User: The target is a DUF3052 family protein, or possibly one domain of it, with this sequence: MTVARKMQIPDASTVVVLGAPADVDLEISGDCVVVSDPADAAQARAVVSFLVRAADLDDVAGPAISAAREDRLAWIAYPKARQLGTDLNRDVLAGLVEIRGARPVRSVSINGVWSALRFRPL

The binder is a nanobody, numbered sequentially along its chain, that starts as: QVQLVESGGGLVQAGGSLRLSCAASGFTVSDYNMYWYRQAPGKEREWVAAIFSSGGDIRYADSVKGRFTISRDNAKNTVYLQMNSLKPEDTAVYYCNVWILRDDGLIEDYWGQGTQVTVSA

Modelled complex:
């Protein structure tokens, strides 16, 4: 199962991917339009934000949180334990997002470095 | 099986205090983020306080900061909400909440039945 399939990203859709390292492949279908401009997030079918530090949450993951609150497909990826200097883990990320009005509903592993949580409205 | 049971609600005059308890079973409270929510009549359920599993980080809604304190007692597997300087606006049913990750990657929410807090003028 591809990463995009695990993340429930539909074919033939616009996907906004924010903050992804160049070496991360989400295996998104070639018939999708993949863009990295936060201005496109309000119109996207799916938003995926890559977040390393809690302090950057609102800037980097704000578009994903907005998508989650509107019940569009929203994922926030974070580094696995002690990687990339992260101060995040699953529970810290979930808690910070939940107090902003979106609850976690699914967890997936992207690769050996990154995990992701899907969020929906409270 | 996961269960959350709230207690400690009641009728209190404005300016008074109450301590709510959330007794948990089926999981260890220190391993998960634990939340308090409330729902006033005719209003949406709103978040009140959280205590995070990692490092014990604590957060409050702006409307309760300085008046409410969340804590946990790991030996009793219980989360508390100490509510001081209560206002009529705090009148609500208070709920304890946890979410738990399943092996298949699905996350399940659990809620208690709630405990009524009524603050009279």
């Amino acid at each position: 199962m591809t990463v995009a399939r695990k993340m429930q990203i539909p074919d033939a859709s616009t996907v906004v991917v924010l903050g992804a390292p160049a070496d991360v492949d989400l295996e998104i279908s070639g018939d999708c339009v993949v863009v990295s401009d936060p201005a496109d997030a309000a119109q996207a079918r799916a938003v995926v934000s890559f977040l390393v530090r809690a302090a950057d949450l609102d800037d980097v993951a704000g578009p994903a949180i907005s998508a989650a609150r509107e019940d569009r497909l929203a994922w926030i990826a974070y580094p696995k334990a002690r990687q990339l200097g992260t101060d995040l883990n699953r529970d810290v990320l979930a808690g910070l997002v939940e107090i902003r009005g979106a609850r976690p509903v699914r967890s997936v592993s992207i690769n050996g470095v990154w995990s992701a949580l899907r969020f929906r409205p409270l | 099986q996961v269960q959350l049971v709230e207690s400690g609600g009641g009728l209190v005059q404005a300016g008074g205090s109450l301590r709510l308890s959330c007794a948990a079973s089926g999981f260890t409270v220190s391993d998960y983020n634990m939340y308090w929510y409330r729902q006033a009549p005719g209003k949406e359920r709103e978040w009140v306080a959280a205590i995070f599993s990692s490092g014990g980080d604590i957060r409050y809604a702006d409307s309760v900061k300085g008046r409410f304190t969340i804590s946990r007692d790991n030996a009793k597997n219980t989360v508390y909400l100490q509510m001081n300087s209560l206002k009529p606006e705090d009148t609500a049913v208070y709920y304890c909440n946890v979410w738990i990750l399943r092996d298949d990657g699905l996350i399940e929410d659990y809620w208690g039945q709630g405990t009524q807090v009524t603050v009279s003028a």

Where does it sit?

Expert: It covers a target helix, from Arg90 to Ile99, and the strand from Arg103 to Ser107. All structures and outcomes here are computed, not measured.

User: What does replacing the binder's isoleucine 107 with phenylalanine do?

Expert: Ile107, in CDR3, lies against the target's Pro104, Val105 and Arg106, with a backbone hydrogen bond to Val105. The mutant ranks far higher and becomes the running best. Phenylalanine keeps those contacts and adds the target's Arg90 and Leu117, probably filling the space between helix and strand. The binder's Leu106 also meets the target's Arg106.

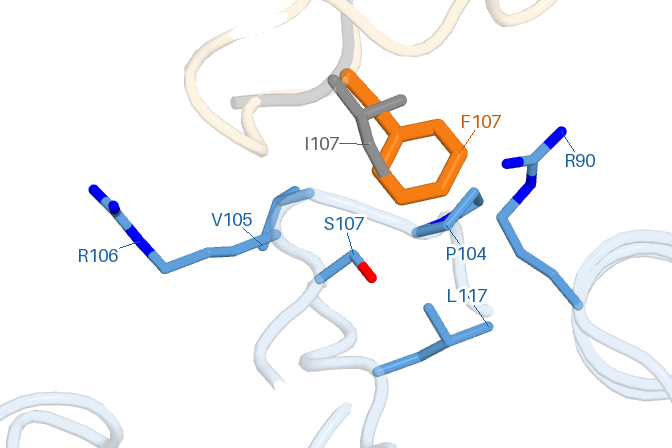
Isoleucine 107 to phenylalanine near Arg90, Pro104 and Leu117, with the old side chain gray, the new one orange and target residues blue. These views use one predicted model apiece and draw its polar contacts as dashes; the description keeps to bonds found in a majority of the models.

User: And tryptophan 99 to tyrosine, also in CDR3?

Expert: Trp99 hydrogen-bonds to the target's Glu98 and touches Arg103 and Pro104. Predicted binding improves, so this replacement is carried forward. Tyrosine makes the same contacts, which leaves the gain unexplained; its smaller ring may fit more comfortably.

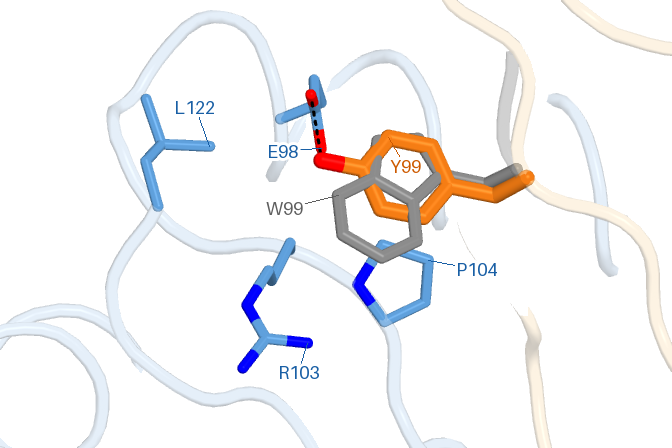
Tryptophan 99 to tyrosine, beside the target's Glu98, Arg103 and Pro104.

User: What about taking phenylalanine 107 back to isoleucine?

Expert: Phe107 spans the target's Arg90, Leu117 and strand. This mutant ranks far lower, and Phe107 stays. The model finds no reliable placement for the binder, suggesting that the ring is an anchor.

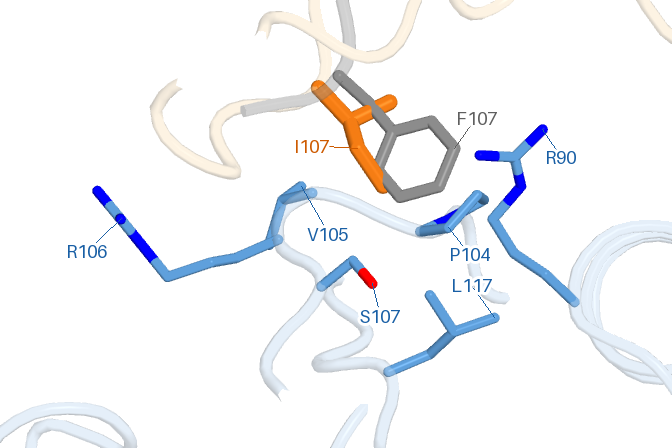
Phenylalanine 107 to isoleucine, among the target's Arg90, Pro104 and Leu117.

User: And phenylalanine 107 to tryptophan?

Expert: Starting from those same contacts, the replacement is strongly disfavored by the calculation. Tryptophan retains them and adds a hydrogen bond to the target's Ser107, but the binder's Leu106 loses the target's Arg106. The double ring may be too bulky, though the contacts alone hardly explain the drop.

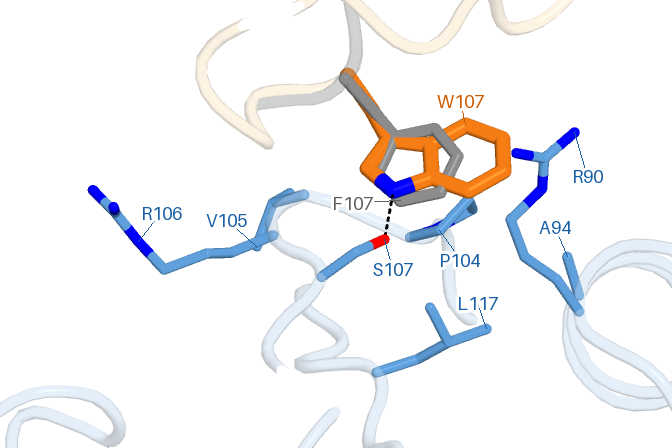
Phenylalanine 107 to tryptophan, with the target's Arg90, Ser107 and Leu117.

User: Suppose leucine 101 to threonine accompanies phenylalanine 107 to tryptophan?

Expert: Leu101, in CDR3, rests against the target's Arg90 and Ser107, both near Phe107. The pair makes a much poorer predicted binder, with no trustworthy position on the target. Tryptophan alone is already costly, so threonine's share is unclear.

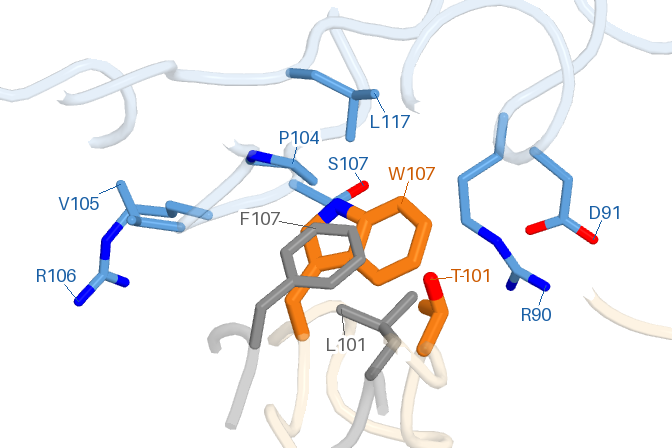
Leucine 101 to threonine and phenylalanine 107 to tryptophan, near the target's Arg90 and Ser107.

User: How about leucine 106 to glutamate with aspartate 109 to proline?

Expert: Both are in CDR3, where Leu106 touches the target's Arg106 and Asp109 by now has no stable contact. The mutant ranks higher and becomes the running best. Glu106 forms a salt bridge with that arginine, while Pro109 makes no lasting contact. Charge pairing or a stiffer loop could help, but neither replacement can take the credit alone.

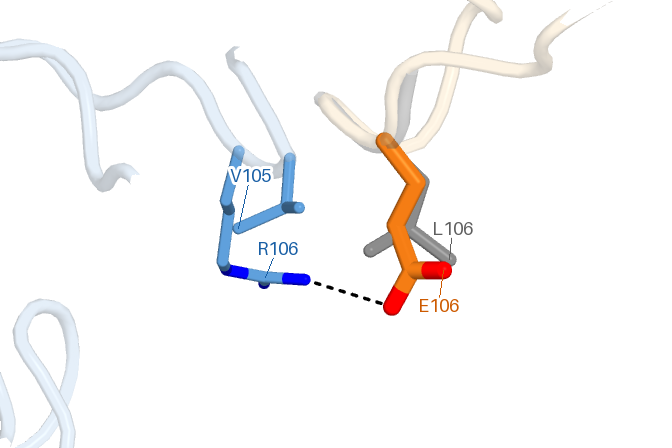
Leucine 106 to glutamate, beside the target's Val105 and Arg106.

User: In CDR2, what does phenylalanine 52 to leucine do?

Expert: Phe52 covers Val92, Gly95 and Leu96 on the target helix. Predicted binding is greatly reduced. Leucine only grazes Val92 and Gly95, and the binder's Ser53 no longer nestles against the target's Asp91. Glycine leaves a flat patch on a helix, which a ring probably covers better.

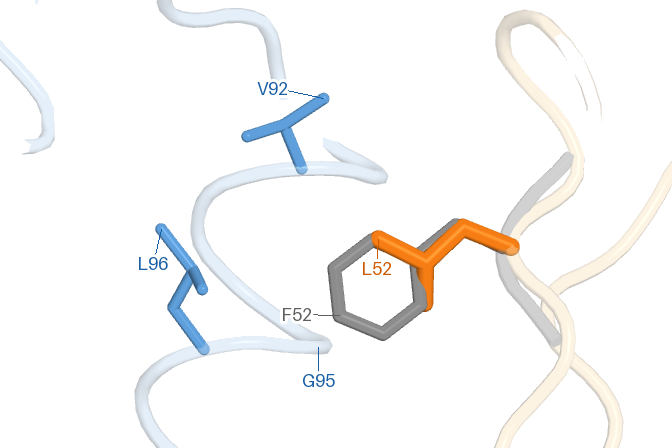
Phenylalanine 52 to leucine, facing the target's Val92, Gly95 and Leu96.

User: And tyrosine 35 to arginine, in CDR1?

Expert: Tyr35 leans on the target's Glu98. The calculation strongly disfavors this mutant. Arginine gains a salt bridge to Glu98, but the binder loses Tyr99's hydrogen bond to that residue and Ser53's packing against Asp91. A long, charged side chain may disturb a spot suited to a ring.

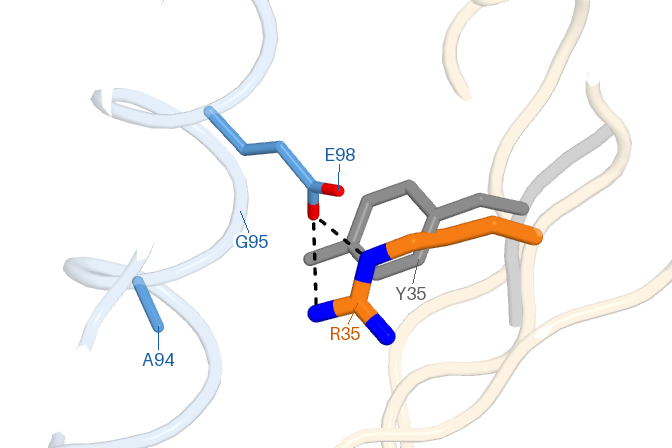
Tyrosine 35 to arginine, near the target's Ala94, Gly95 and Glu98.

User: What happens with arginine 59 to glycine?

Expert: Arg59, in CDR2, lies along the target's Ile99. The replacement is predicted to impair binding. Glycine makes no consistent contact, so arginine's hydrocarbon stem probably supplies useful packing.

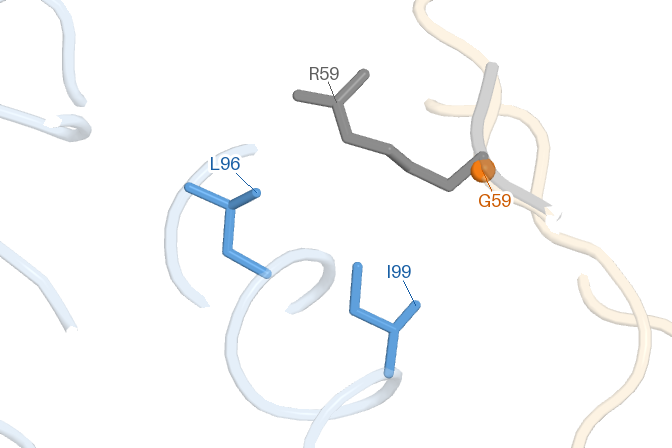
Arginine 59 to glycine, near the target's Leu96 and Ile99.

User: What if tyrosine 99 goes back to tryptophan?

Expert: Tyr99 hydrogen-bonds to the target's Glu98 and contacts Arg103 and Pro104. The mutant ranks far lower. Again both rings have the same partners, so the contacts give no reason, but the preference for tyrosine holds in both directions.

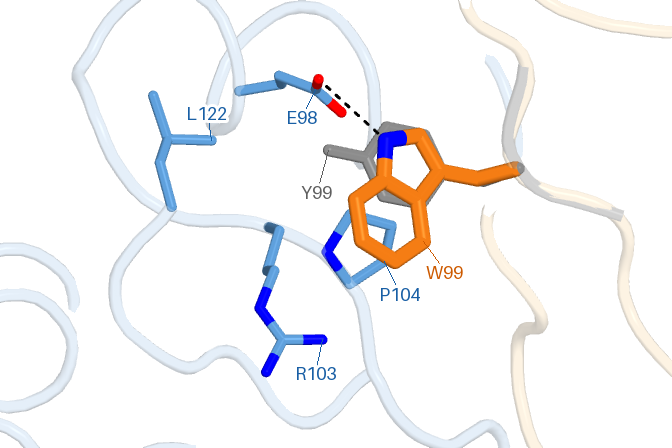
Tyrosine 99 to tryptophan, beside the target's Glu98, Arg103 and Pro104.

User: And glutamate 106 to serine?

Expert: Glu106 holds the salt bridge to the target's Arg106. Predicted binding is essentially unchanged, and the running best keeps glutamate. Serine merely brushes Val105 and Arg106, while the binder's Tyr35 gains contact with the target's Gly95. The bridge therefore seems dispensable.

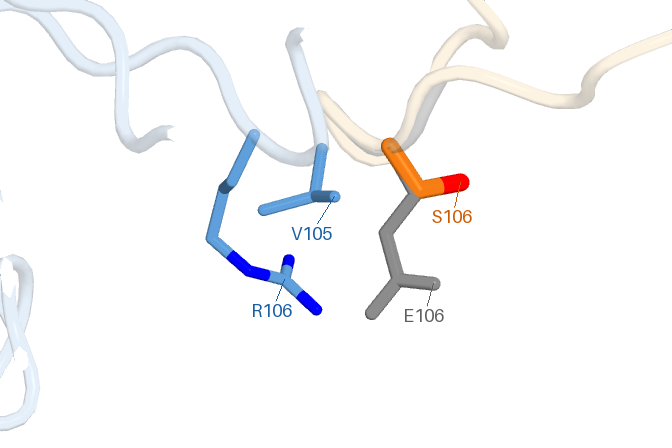
Glutamate 106 to serine, next to the target's Val105 and Arg106.

User: How does arginine 102 to leucine fare?

Expert: Arg102, in CDR3, has no persistent contact with the target. The mutant ranks about level and is not kept. Leucine finds no partner either, so this position probably lies outside the interface.

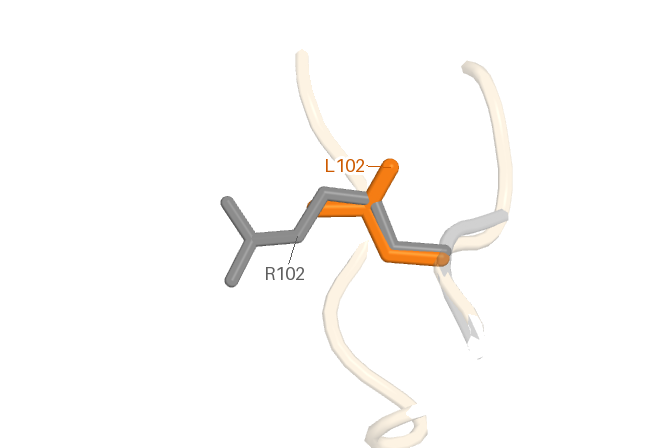
Arginine 102 to leucine, with no target residue close enough to draw.

User: And aspartate 104 to serine?

Expert: The binder's Asp104, also in CDR3, just skims the target's Arg106. The calculation has no real preference, so aspartate stays. Serine loses that faint contact, which apparently contributes little.

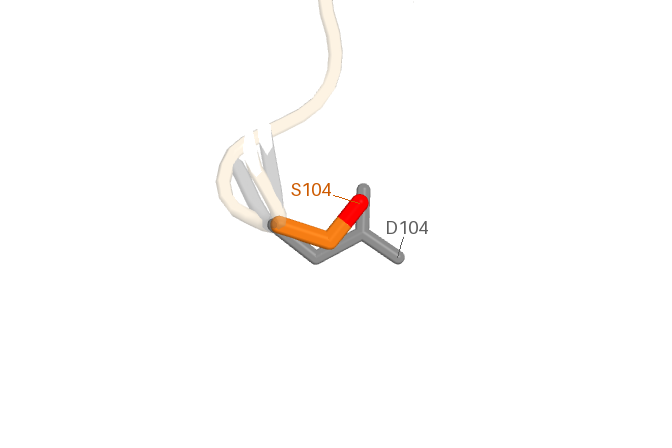
Aspartate 104 to serine, with no target residue near enough to show.

User: What about phenylalanine 52 to tyrosine?

Expert: Phe52 sits over the target's Val92, Gly95 and Leu96. This is a far poorer predicted binder, and its placement is uncertain. The added hydroxyl may find neither room nor a partner on that nonpolar patch.

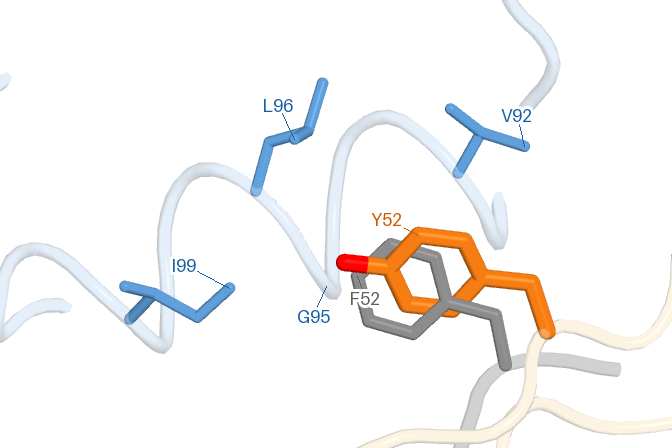
Phenylalanine 52 to tyrosine, by the target's Val92, Gly95, Leu96 and Ile99.

User: And phenylalanine 52 to glutamine?

Expert: The same three helix contacts are at stake. Predicted binding is sharply reduced, again without a dependable model of the complex. A flexible, polar amide is probably a poor substitute for a flat, hydrophobic ring.

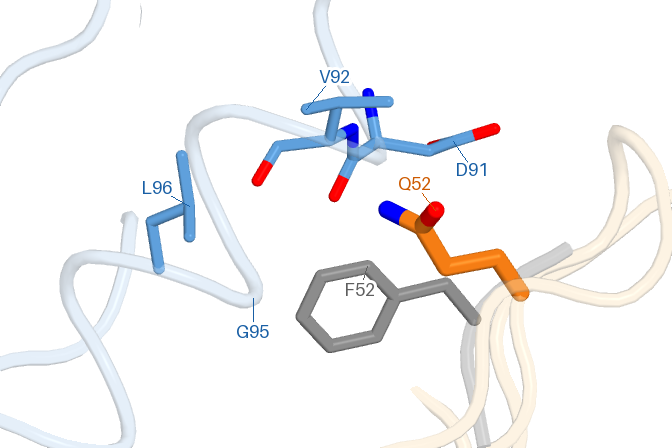
Phenylalanine 52 to glutamine, by the target's Asp91, Val92, Gly95 and Leu96.

User: With Glu106 and Pro109 in the binder, what does phenylalanine 107 to isoleucine do?

Expert: Phe107 still reaches from the target's strand to Arg90 and Leu117. The mutant ranks far lower. Isoleucine keeps the strand contacts and backbone hydrogen bond but misses Arg90 and Leu117, and the binder's Leu101 loses the target's Ser107. It seems too small for this space.

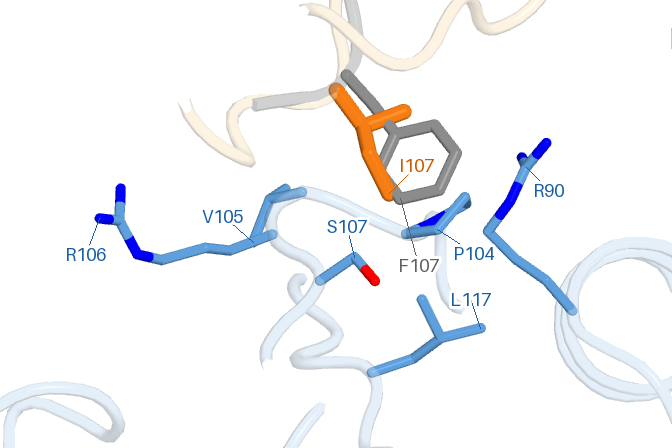
Phenylalanine 107 to isoleucine, amid the target's Arg90, Val105, Ser107 and Leu117.

User: And tyrosine 35 to phenylalanine?

Expert: Tyr35 rests against the target's Glu98. Predicted binding stays about the same, so tyrosine remains. Phenylalanine touches Gly95, Glu98 and Ile99. The binder's Trp47 gains a hydrogen bond to Ile99's backbone, while Tyr99 loses its bond to Glu98. The ring seems to matter more than the hydroxyl.

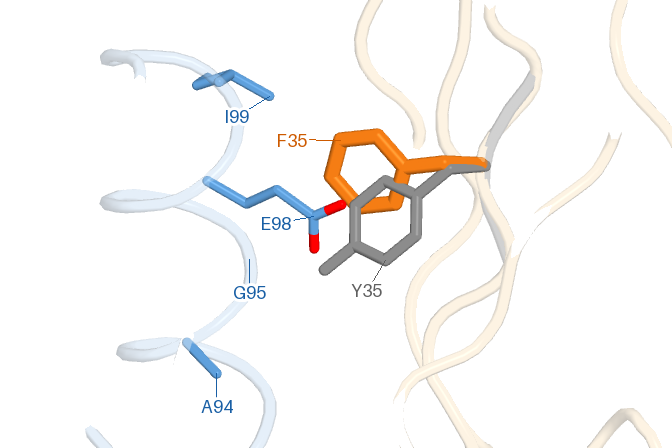
Tyrosine 35 to phenylalanine, near the target's Gly95, Glu98 and Ile99.

User: Which design is best overall?

Expert: The one carrying Tyr99, Glu106, Phe107 and Pro109, which ranks far higher than the start and has a confidently predicted interface. Its sequence is: QVQLVESGGGLVQAGGSLRLSCAASGFTVSDYNMYWYRQAPGKEREWVAAIFSSGGDIRYADSVKGRFTISRDNAKNTVYLQMNSLKPEDTAVYYCNVYILRDDGEFEPYWGQGTQVTVSA

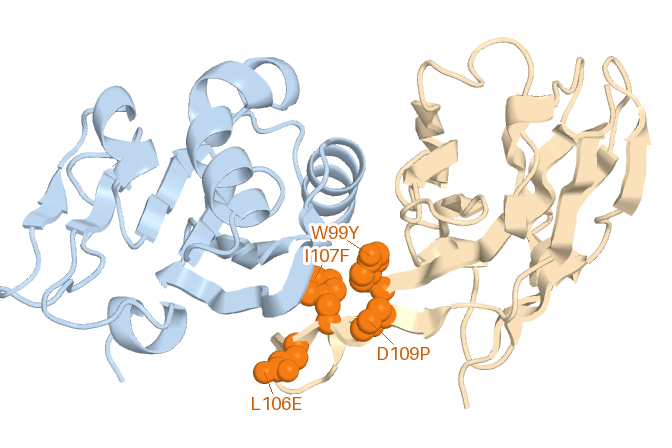
The final complex, with the target pale blue, the binder pale orange and side chains that differ from the start as orange spheres.

User: So what does this target want from a binder?

Expert: The predictions favor well-fitted aromatic rings. They call for phenylalanine at binder position 107, between the target's Arg90, Leu117 and strand, and at 52, over Val92, Gly95 and Leu96. Beside the target's Glu98, they prefer tyrosine at 99 and either tyrosine or phenylalanine at 35. Arginine at 59, against the target's Ile99, does better than glycine.

Around these, the modelled binder keeps backbone hydrogen bonds from Gly105 and Phe107 to the target strand, and hydrogen bonds from Asn33 and Ser53 to Asp91 and from Tyr37 to Glu98, though their importance is untested. Binder positions 102, 104 and 106 tolerate some change.

The calculation disfavors tryptophan at 99 or 107, isoleucine at 107, arginine at 35, and leucine, tyrosine or glutamine at 52. An extra salt bridge or hydrogen bond does not appear to make up for a poor fit.